The target is a type II toxin-antitoxin system RelE/ParE family toxin from Bacteroidales.

Target sequence: MQTCEIRILPEAEDFLSILPQTLVKEGYLSTYEAAEKIVDDIVDFISQLPNVPHYKIADSLAYHFAYLGVDIEYAFFRRKSARKTTWYVFFEQNQGRILVKHITNNWVEGQYIR

Starting binder sequence: MDEFARRLAALTEDEQNEFFARRFKQRRAIRAQLAAEGVEDDDEIAEIVAEAGIDLLIEFGAEAKRRRQ

Structure prediction before any mutation:
């Protein structure tokens, strides 16, 4: 575990950088401070990816995420303050490296997960 | 309306996007530095990050105003 490298690839990084604006402008949160806290929680979860359960997408649902690659896995978490929202982190794992490729939630892409 | 929101609303949509790209990198850098220094108190971290965010927005706002000349 101590040697696992975690890297956030450009699409996922762009998503995180824009997420506070998206959450406030679309009315999900009233303050940018609260929205940036969600980003912090996602980043903290990403740092813990080696220590949480990893899942694969069922073959019957794989078409939607096929663009992420054949070896894609995901993990998820829920924030204590917002338990109806599940955050999904999609990543590729290879020889002590985790490459985070896509981040989403159940409201946007839940129908394609599990 | 808080100070952060007030200053942010004065920016164009493109300027807000650019600011938040810088803000994300700022937050990651500050949190990484504080972790390296052994700072673990969540309230202390949040205060430092929030103050840095206001400072960045003030500086970015001045930069954006200069660009509009």
């Amino acid at each position: 575990m101590q040697t696992c490298e975690i890297r956030i690839l450009p699409e996922a990084e762009d998503f995180l950088s824009i997420l506070p604006q998206t959450l406030v402008k679309e009315g999900y949160l009233s303050t940018y401070e609260a929205a940036e806290k969600i980003v912090d929680d996602i980043v903290d979860f990403i740092s813990q990816l080696p220590n949480v359960p990893h899942y694969k997408i069922a073959d019957s649902l794989a078409y939607h995420f096929a663009y992420l690659g054949v070896d894609i896995e995901y993990a998820f978490f829920r924030r204590k303050s917002a338990r109806k929202t599940t955050w999904y982190v999609f990543f590729e794992q290879n020889q002590g490296r985790i490459l985070v490729k896509h981040i989403t939630n159940n409201w946007v892409e839940g129908q394609y997960i599990r | 309306m808080d100070e952060f929101a007030r200053r942010l609303a004065a920016l164009t949509e493109d300027e807000q996007n650019e600011f938040f790209a810088r803000r994300f990198k700022q937050r990651r850098a500050i949190r990484a530095q504080l972790a390296a220094e052994g700072v673990e108190d969540d309230d202390e971290i949040a205060e430092i990050v929030a103050e840095a965010g206001i400072d960045l927005l003030i500086e970015f706002g001045a930069e954006a105003k200069r660009r509009r000349q």

Every structure and effect on binding described here is a prediction model's informed guess, and none has been measured.

What does p.Phe20Tyr, in the binder's second helix, do to the starting design? It is expected to hurt. Phe20 rests against the target's Pro20, Gln21 and Tyr32, and tyrosine adds only a hydroxyl to its ring. That polar tip may suit the patch poorly, though the variant cannot be placed reliably enough to tell. The starting sequence remains the working design.

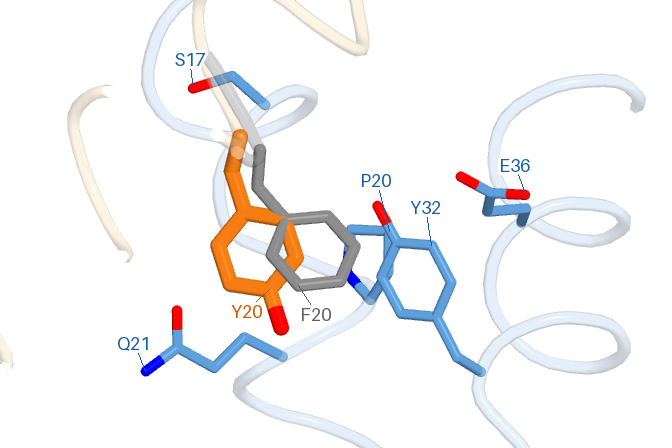
The p.Phe20Tyr replacement near target Pro20, Gln21 and Tyr32, with the old side chain in gray, the new one in orange and target residues in blue. These views use one predicted model apiece and draw its polar contacts as dashes; the discussion ignores those that don't recur across predictions.

How does p.Phe24Ser, a turn further along the helix, fare? It ranks far lower. Phe24 lies among the target's Glu13, Leu16, Ser17, Val39 and Val43, a patch with a hydrophobic center. Small, polar serine probably leaves that surface uncovered, and no dependable binding arrangement emerges.

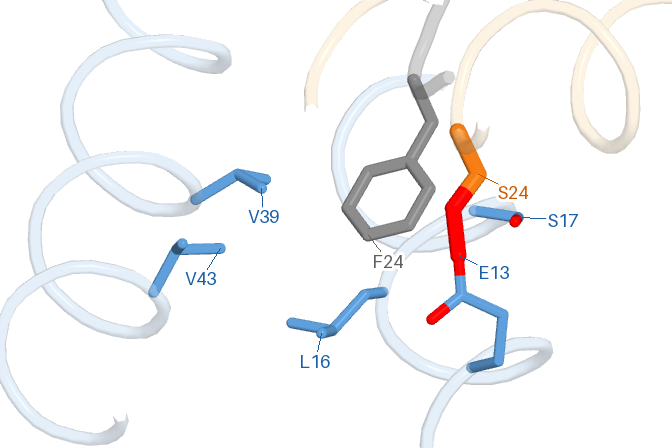
The p.Phe24Ser replacement among target Glu13, Leu16, Ser17, Val39 and Val43.

What happens when p.Asn17Asp and p.Arg27Ser come together in the second helix? The modelled interface deteriorates sharply. In the working design, Asn17 hydrogen-bonds to target Gln21, while Arg27 forms salt bridges with target Glu36 and Asp40. Adding a negative charge and removing a positive one plausibly works against this acidic surface, but the variant's position is uncertain and the blame cannot be divided.

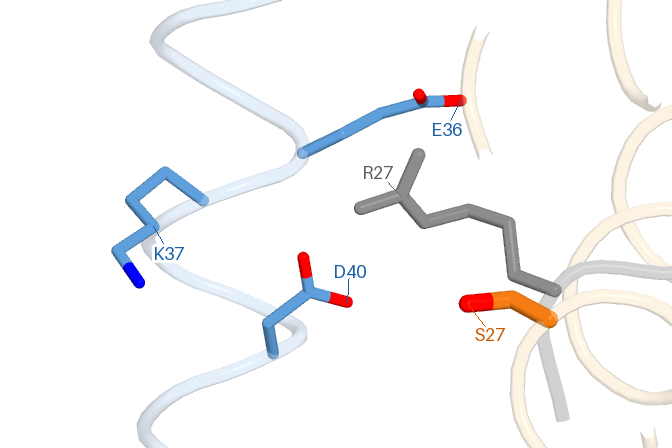
The p.Arg27Ser replacement beside target Glu36, Lys37 and Asp40.

And what of pairing p.Phe20Ser with p.Arg23Lys? This trial is predicted to weaken binding greatly. The binder gives up the ring that meets target Pro20, Gln21 and Tyr32, along with the arginine that pairs with target Glu36. Since lysine keeps the charge, the missing ring is a natural suspect, but neither replacement is tested alone and the new contacts are unresolved.

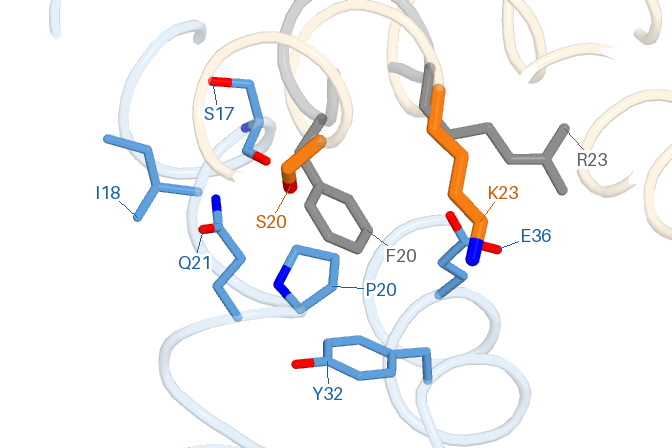
The p.Phe20Ser and p.Arg23Lys replacements, laid onto the earlier design's pose near target Pro20, Gln21, Tyr32 and Glu36.

Does p.Phe20Asp help or hurt? It is expected to hurt badly, leaving no trustworthy model of the complex. Aspartate is short and charged, so it probably cannot stand in for a broad ring against target Pro20 and Tyr32. Nearby target Glu36 may also repel it.

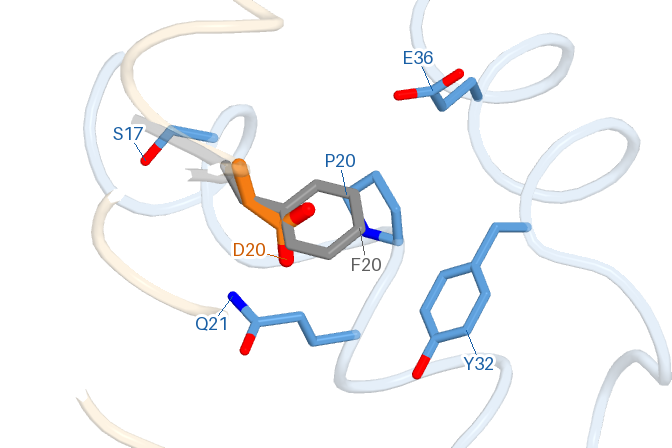
The p.Phe20Asp replacement, overlaid on the earlier pose beside target Pro20, Tyr32 and Glu36.

What follows from p.Leu8Arg, in the binder's first helix? The variant ranks far below the working design. Leu8 offers a compact hydrophobic surface to target Tyr32. A long, charged arginine may be hard to accommodate there, although its own contacts cannot be established.

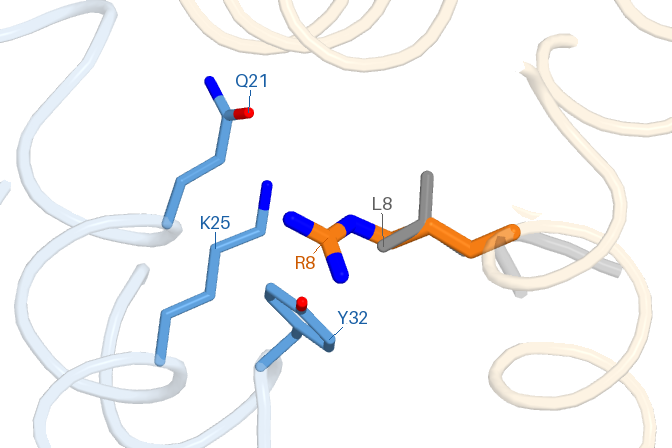
The p.Leu8Arg replacement, overlaid on the earlier pose near target Gln21, Lys25 and Tyr32.

Does shortening an acidic side chain in the second helix, with p.Glu13Asp, matter? Predicted binding is essentially unchanged. The binder's Glu13 only grazes target Lys25, whereas Asp13 forms a salt bridge with it. Such a bridge may be worth little where water competes for both charges. The replacement is not kept.

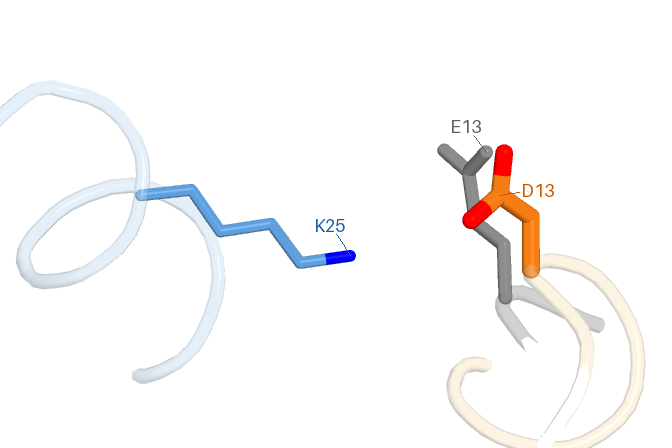
The binder's p.Glu13Asp replacement next to target Lys25.

What does a different aromatic ring do in p.Phe20Trp? It is predicted to strengthen binding greatly. Trp20 retains the contacts with target Pro20, Gln21 and Tyr32, extends to Ile18 and Glu36, and hydrogen-bonds to Gln21. Its larger ring system probably covers the patch more fully while supplying a hydrogen-bond donor that phenylalanine lacks.

Nearby, binder Ala5 now meets target Tyr32, and binder Gln16 takes over from Asn17 in hydrogen-bonding to target Gln21. This variant becomes the working design.

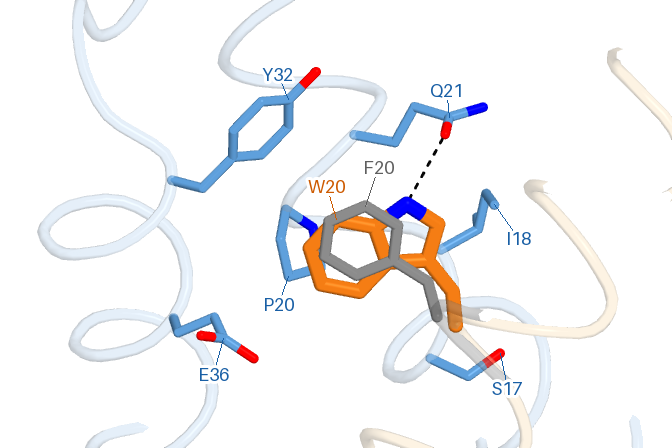
The p.Phe20Trp replacement among target Ile18, Pro20, Gln21, Tyr32 and Glu36.

With Trp20 in place, how does p.Arg23His compare? It ranks much lower. Arg23 lies against target Glu36 and forms a salt bridge with it. Histidine is shorter and mostly uncharged at neutral pH, so it is unlikely to reproduce that pairing, and the binder's placement becomes doubtful.

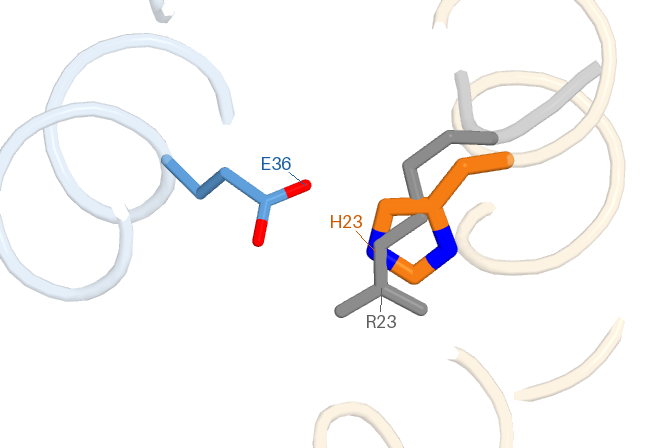
The p.Arg23His replacement, laid onto the earlier pose beside target Glu36.

What about histidine a turn earlier, as p.Trp20His? The modelled interface deteriorates severely, with no reliable geometry to inspect. Histidine has a ring nitrogen that could donate a hydrogen bond, but it offers much less nonpolar surface to target Ile18, Pro20 and Tyr32. This suggests that broad coverage is central to what Trp20 contributes.

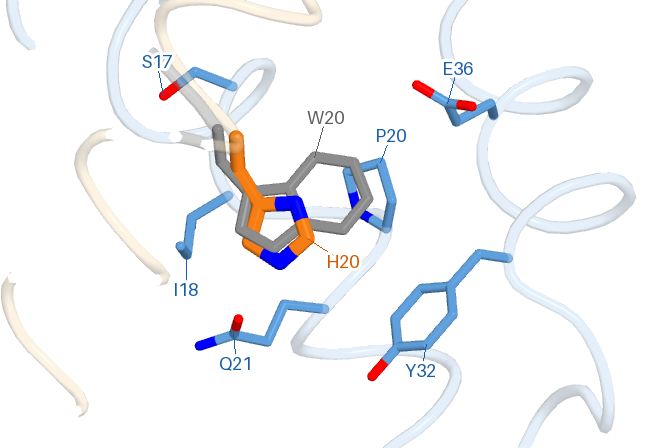
The p.Trp20His replacement, overlaid on the earlier pose near target Ile18, Pro20, Gln21 and Tyr32.

How does the first helix take p.Leu8Trp? The replacement is expected to hurt a great deal. Tryptophan may be too bulky for the space where Leu8 meets target Tyr32, though the modelled complex is too uncertain to confirm a clash. Together with the arginine trial, this points to a size limit here.

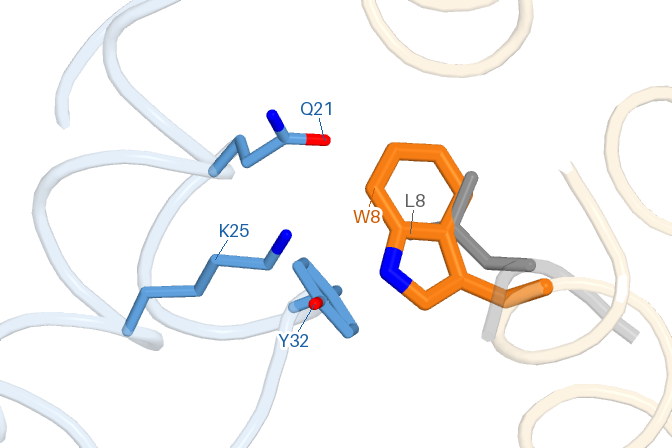
The p.Leu8Trp replacement, laid onto the earlier pose near target Gln21, Lys25 and Tyr32.

Where does p.Trp20Asn combined with p.Arg27Pro land? It ranks far lower. Asparagine removes the large ring from the patch around target Pro20, while proline removes the charge facing target Glu36 and Asp40. Proline also lacks a backbone NH and may distort the second helix. Any of these could explain why the binder finds no convincing position.

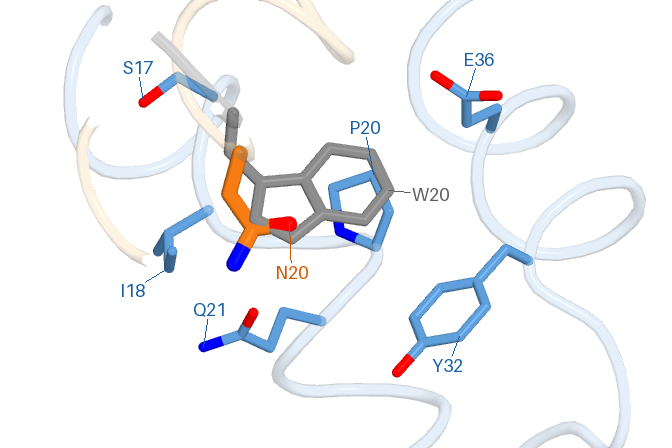
The p.Trp20Asn replacement, overlaid on the earlier pose beside target Pro20, Gln21 and Tyr32.

What if tryptophan and asparagine trade places, through p.Asn17Trp and p.Trp20Asn? The swap is predicted to weaken binding substantially. In the working design, Asn17 touches target Ile18, while Trp20 spreads across to target Tyr32. A ring one turn away apparently cannot substitute, though the new contacts are unknown and the effects of the replacements cannot be separated.

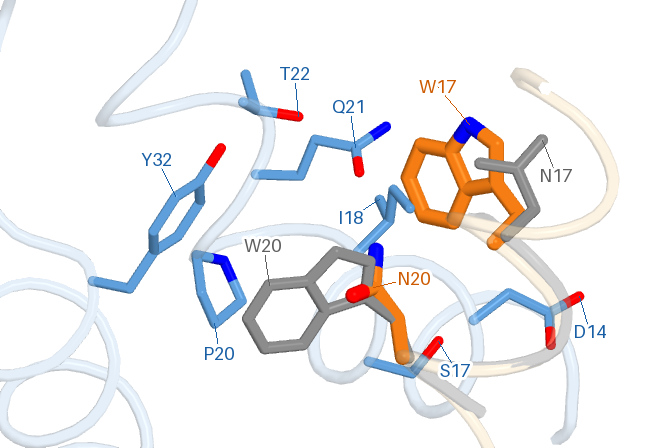
The p.Asn17Trp and p.Trp20Asn replacements, laid onto the earlier pose near target Ile18, Pro20, Gln21 and Tyr32.

How do p.Ala21Arg and p.Arg28Gln, both in the second helix, fare together? The modelled interface improves. Ala21 only brushes target Ser17, but Arg21 forms a salt bridge with target Asp14 and leans on Ile18, which binder Trp20 no longer contacts. Arg28, by now only skimming target Ile8, Glu13 and Val43, gives way to a glutamine that settles against Val43. Binder Arg27 also fits more closely against target Asp40.

The positive charge seems better used at position 21, although neither replacement can take the credit alone. Both join the working design.

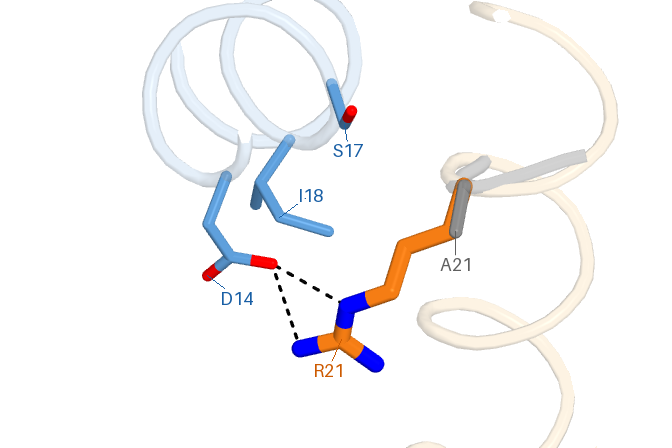
The p.Ala21Arg replacement beside target Asp14, Ser17 and Ile18.

What is the effect of p.Ile54Leu, in the binder's third helix? It is expected to help, and it is carried forward. Neither side chain keeps a consistent contact with the target, so direct contacts do not explain the result. Binder Gln28 gains a hydrogen bond to target Asp40, perhaps through a small adjustment in how the binder's helices fit together.

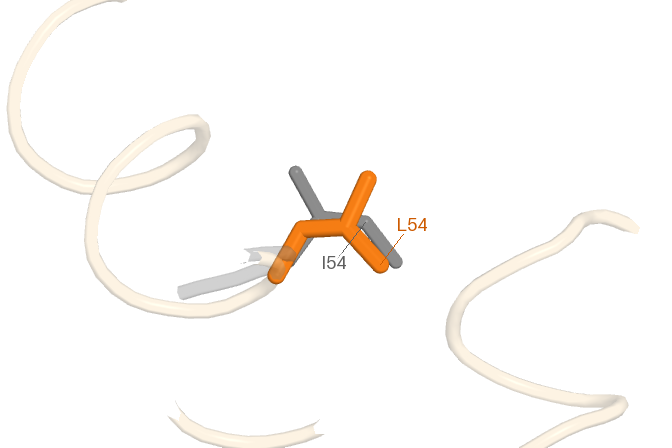
The p.Ile54Leu replacement, with no target residue close enough to be drawn.

Back in the second helix, what does p.Arg31Ser do? It ranks lower than the working design. Arg31 forms salt bridges with target Asp40 and Asp44, while serine makes no lasting contact. The loss appears to spread: binder Arg27 sits less snugly against Asp40, and binder Gln28 loses its contacts with target Asp40 and Val43. Arg31 stays.

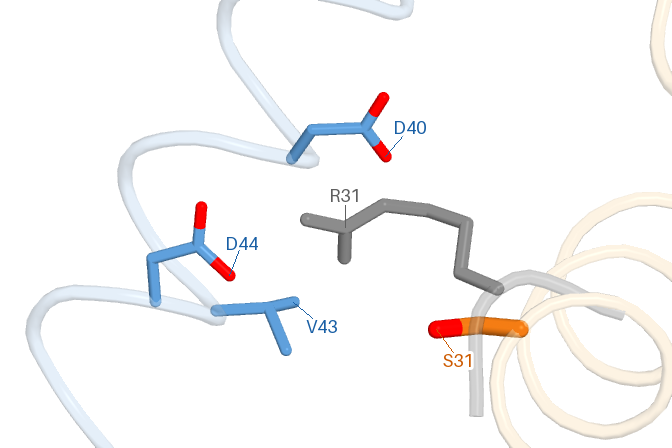
The p.Arg31Ser replacement near target Asp40, Val43 and Asp44.

How does the design respond to p.Arg27Glu? Binding is predicted to weaken drastically. Arg27 bridges target Glu36 and Asp40, and glutamate would put a negative charge between those acids. The variant cannot be positioned with any certainty, but lost attraction and added repulsion are likely causes. The earlier paired trials that remove Arg27 are also consistent with a need for its charge.

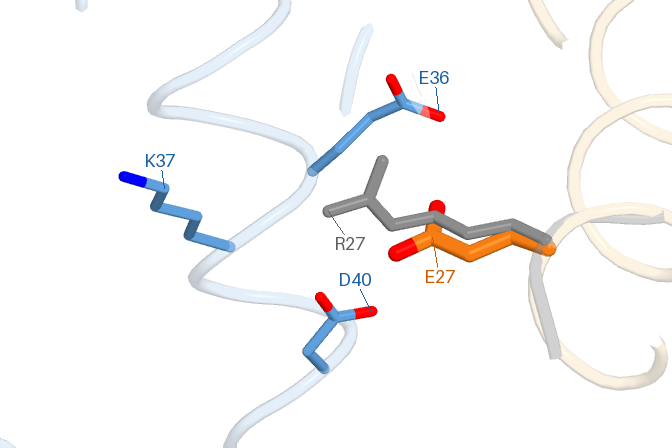
The p.Arg27Glu replacement, overlaid on the earlier pose beside target Glu36, Lys37 and Asp40.

What comes of introducing a nonpolar ring with p.Arg23Phe? The modelled interface deteriorates markedly, and the working design stands. Phe23 makes only glancing contact with target Glu36, where Arg23 forms a salt bridge. Binder Arg27 also loses its bridge to Glu36 and its close fit against target Asp40, and binder Gln28 loses its hydrogen bond. As with histidine, the missing positive charge probably matters.

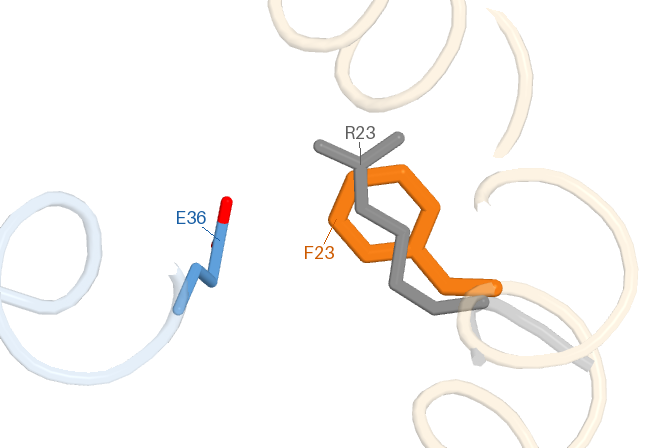
The p.Arg23Phe replacement next to target Glu36.

The best design in the series carries p.Phe20Trp, p.Ala21Arg, p.Arg28Gln and p.Ile54Leu. It ranks far higher than the start, and its interface is predicted with confidence.

Final binder sequence: MDEFARRLAALTEDEQNEFWRRRFKQRQAIRAQLAAEGVEDDDEIAEIVAEAGLDLLIEFGAEAKRRRQ

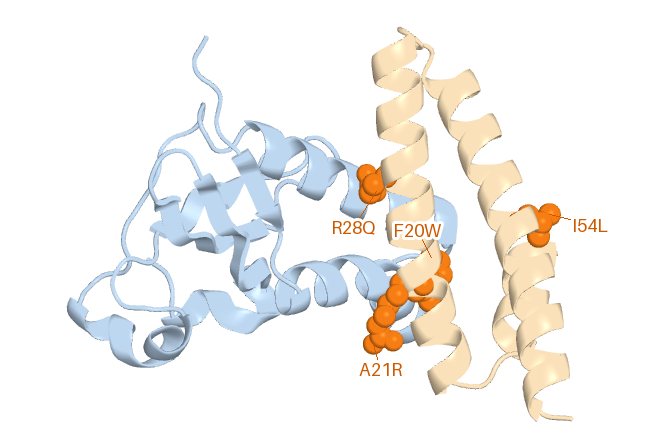
The whole final complex, with the target in pale blue, the binder in pale orange and the side chains that differ from the start as orange spheres.

Against this target, the predictions favor a helix that combines aromatic anchors with well-placed arginines. Binder position 20 does best with tryptophan, covering target Pro20 and Tyr32 and hydrogen-bonding to Gln21. Binder Phe24 covers the hydrophobic patch at target Leu16, Val39 and Val43. Arginines at binder positions 23, 27 and 31 follow the target's acidic stripe of Glu36, Asp40 and Asp44.

Around that core, binder Arg21 and Gln28 are favored as a pair, reaching target Asp14 and Asp40 respectively. From the first helix, Phe4 and the compact Leu8 meet target Tyr32, while leucine is preferred to isoleucine at binder position 54, away from the interface. The changes to avoid in the binder, by these predictions, are smaller or more polar side chains at 20 and 24, bulky ones at 8, and loss of the positive charges facing the acidic stripe.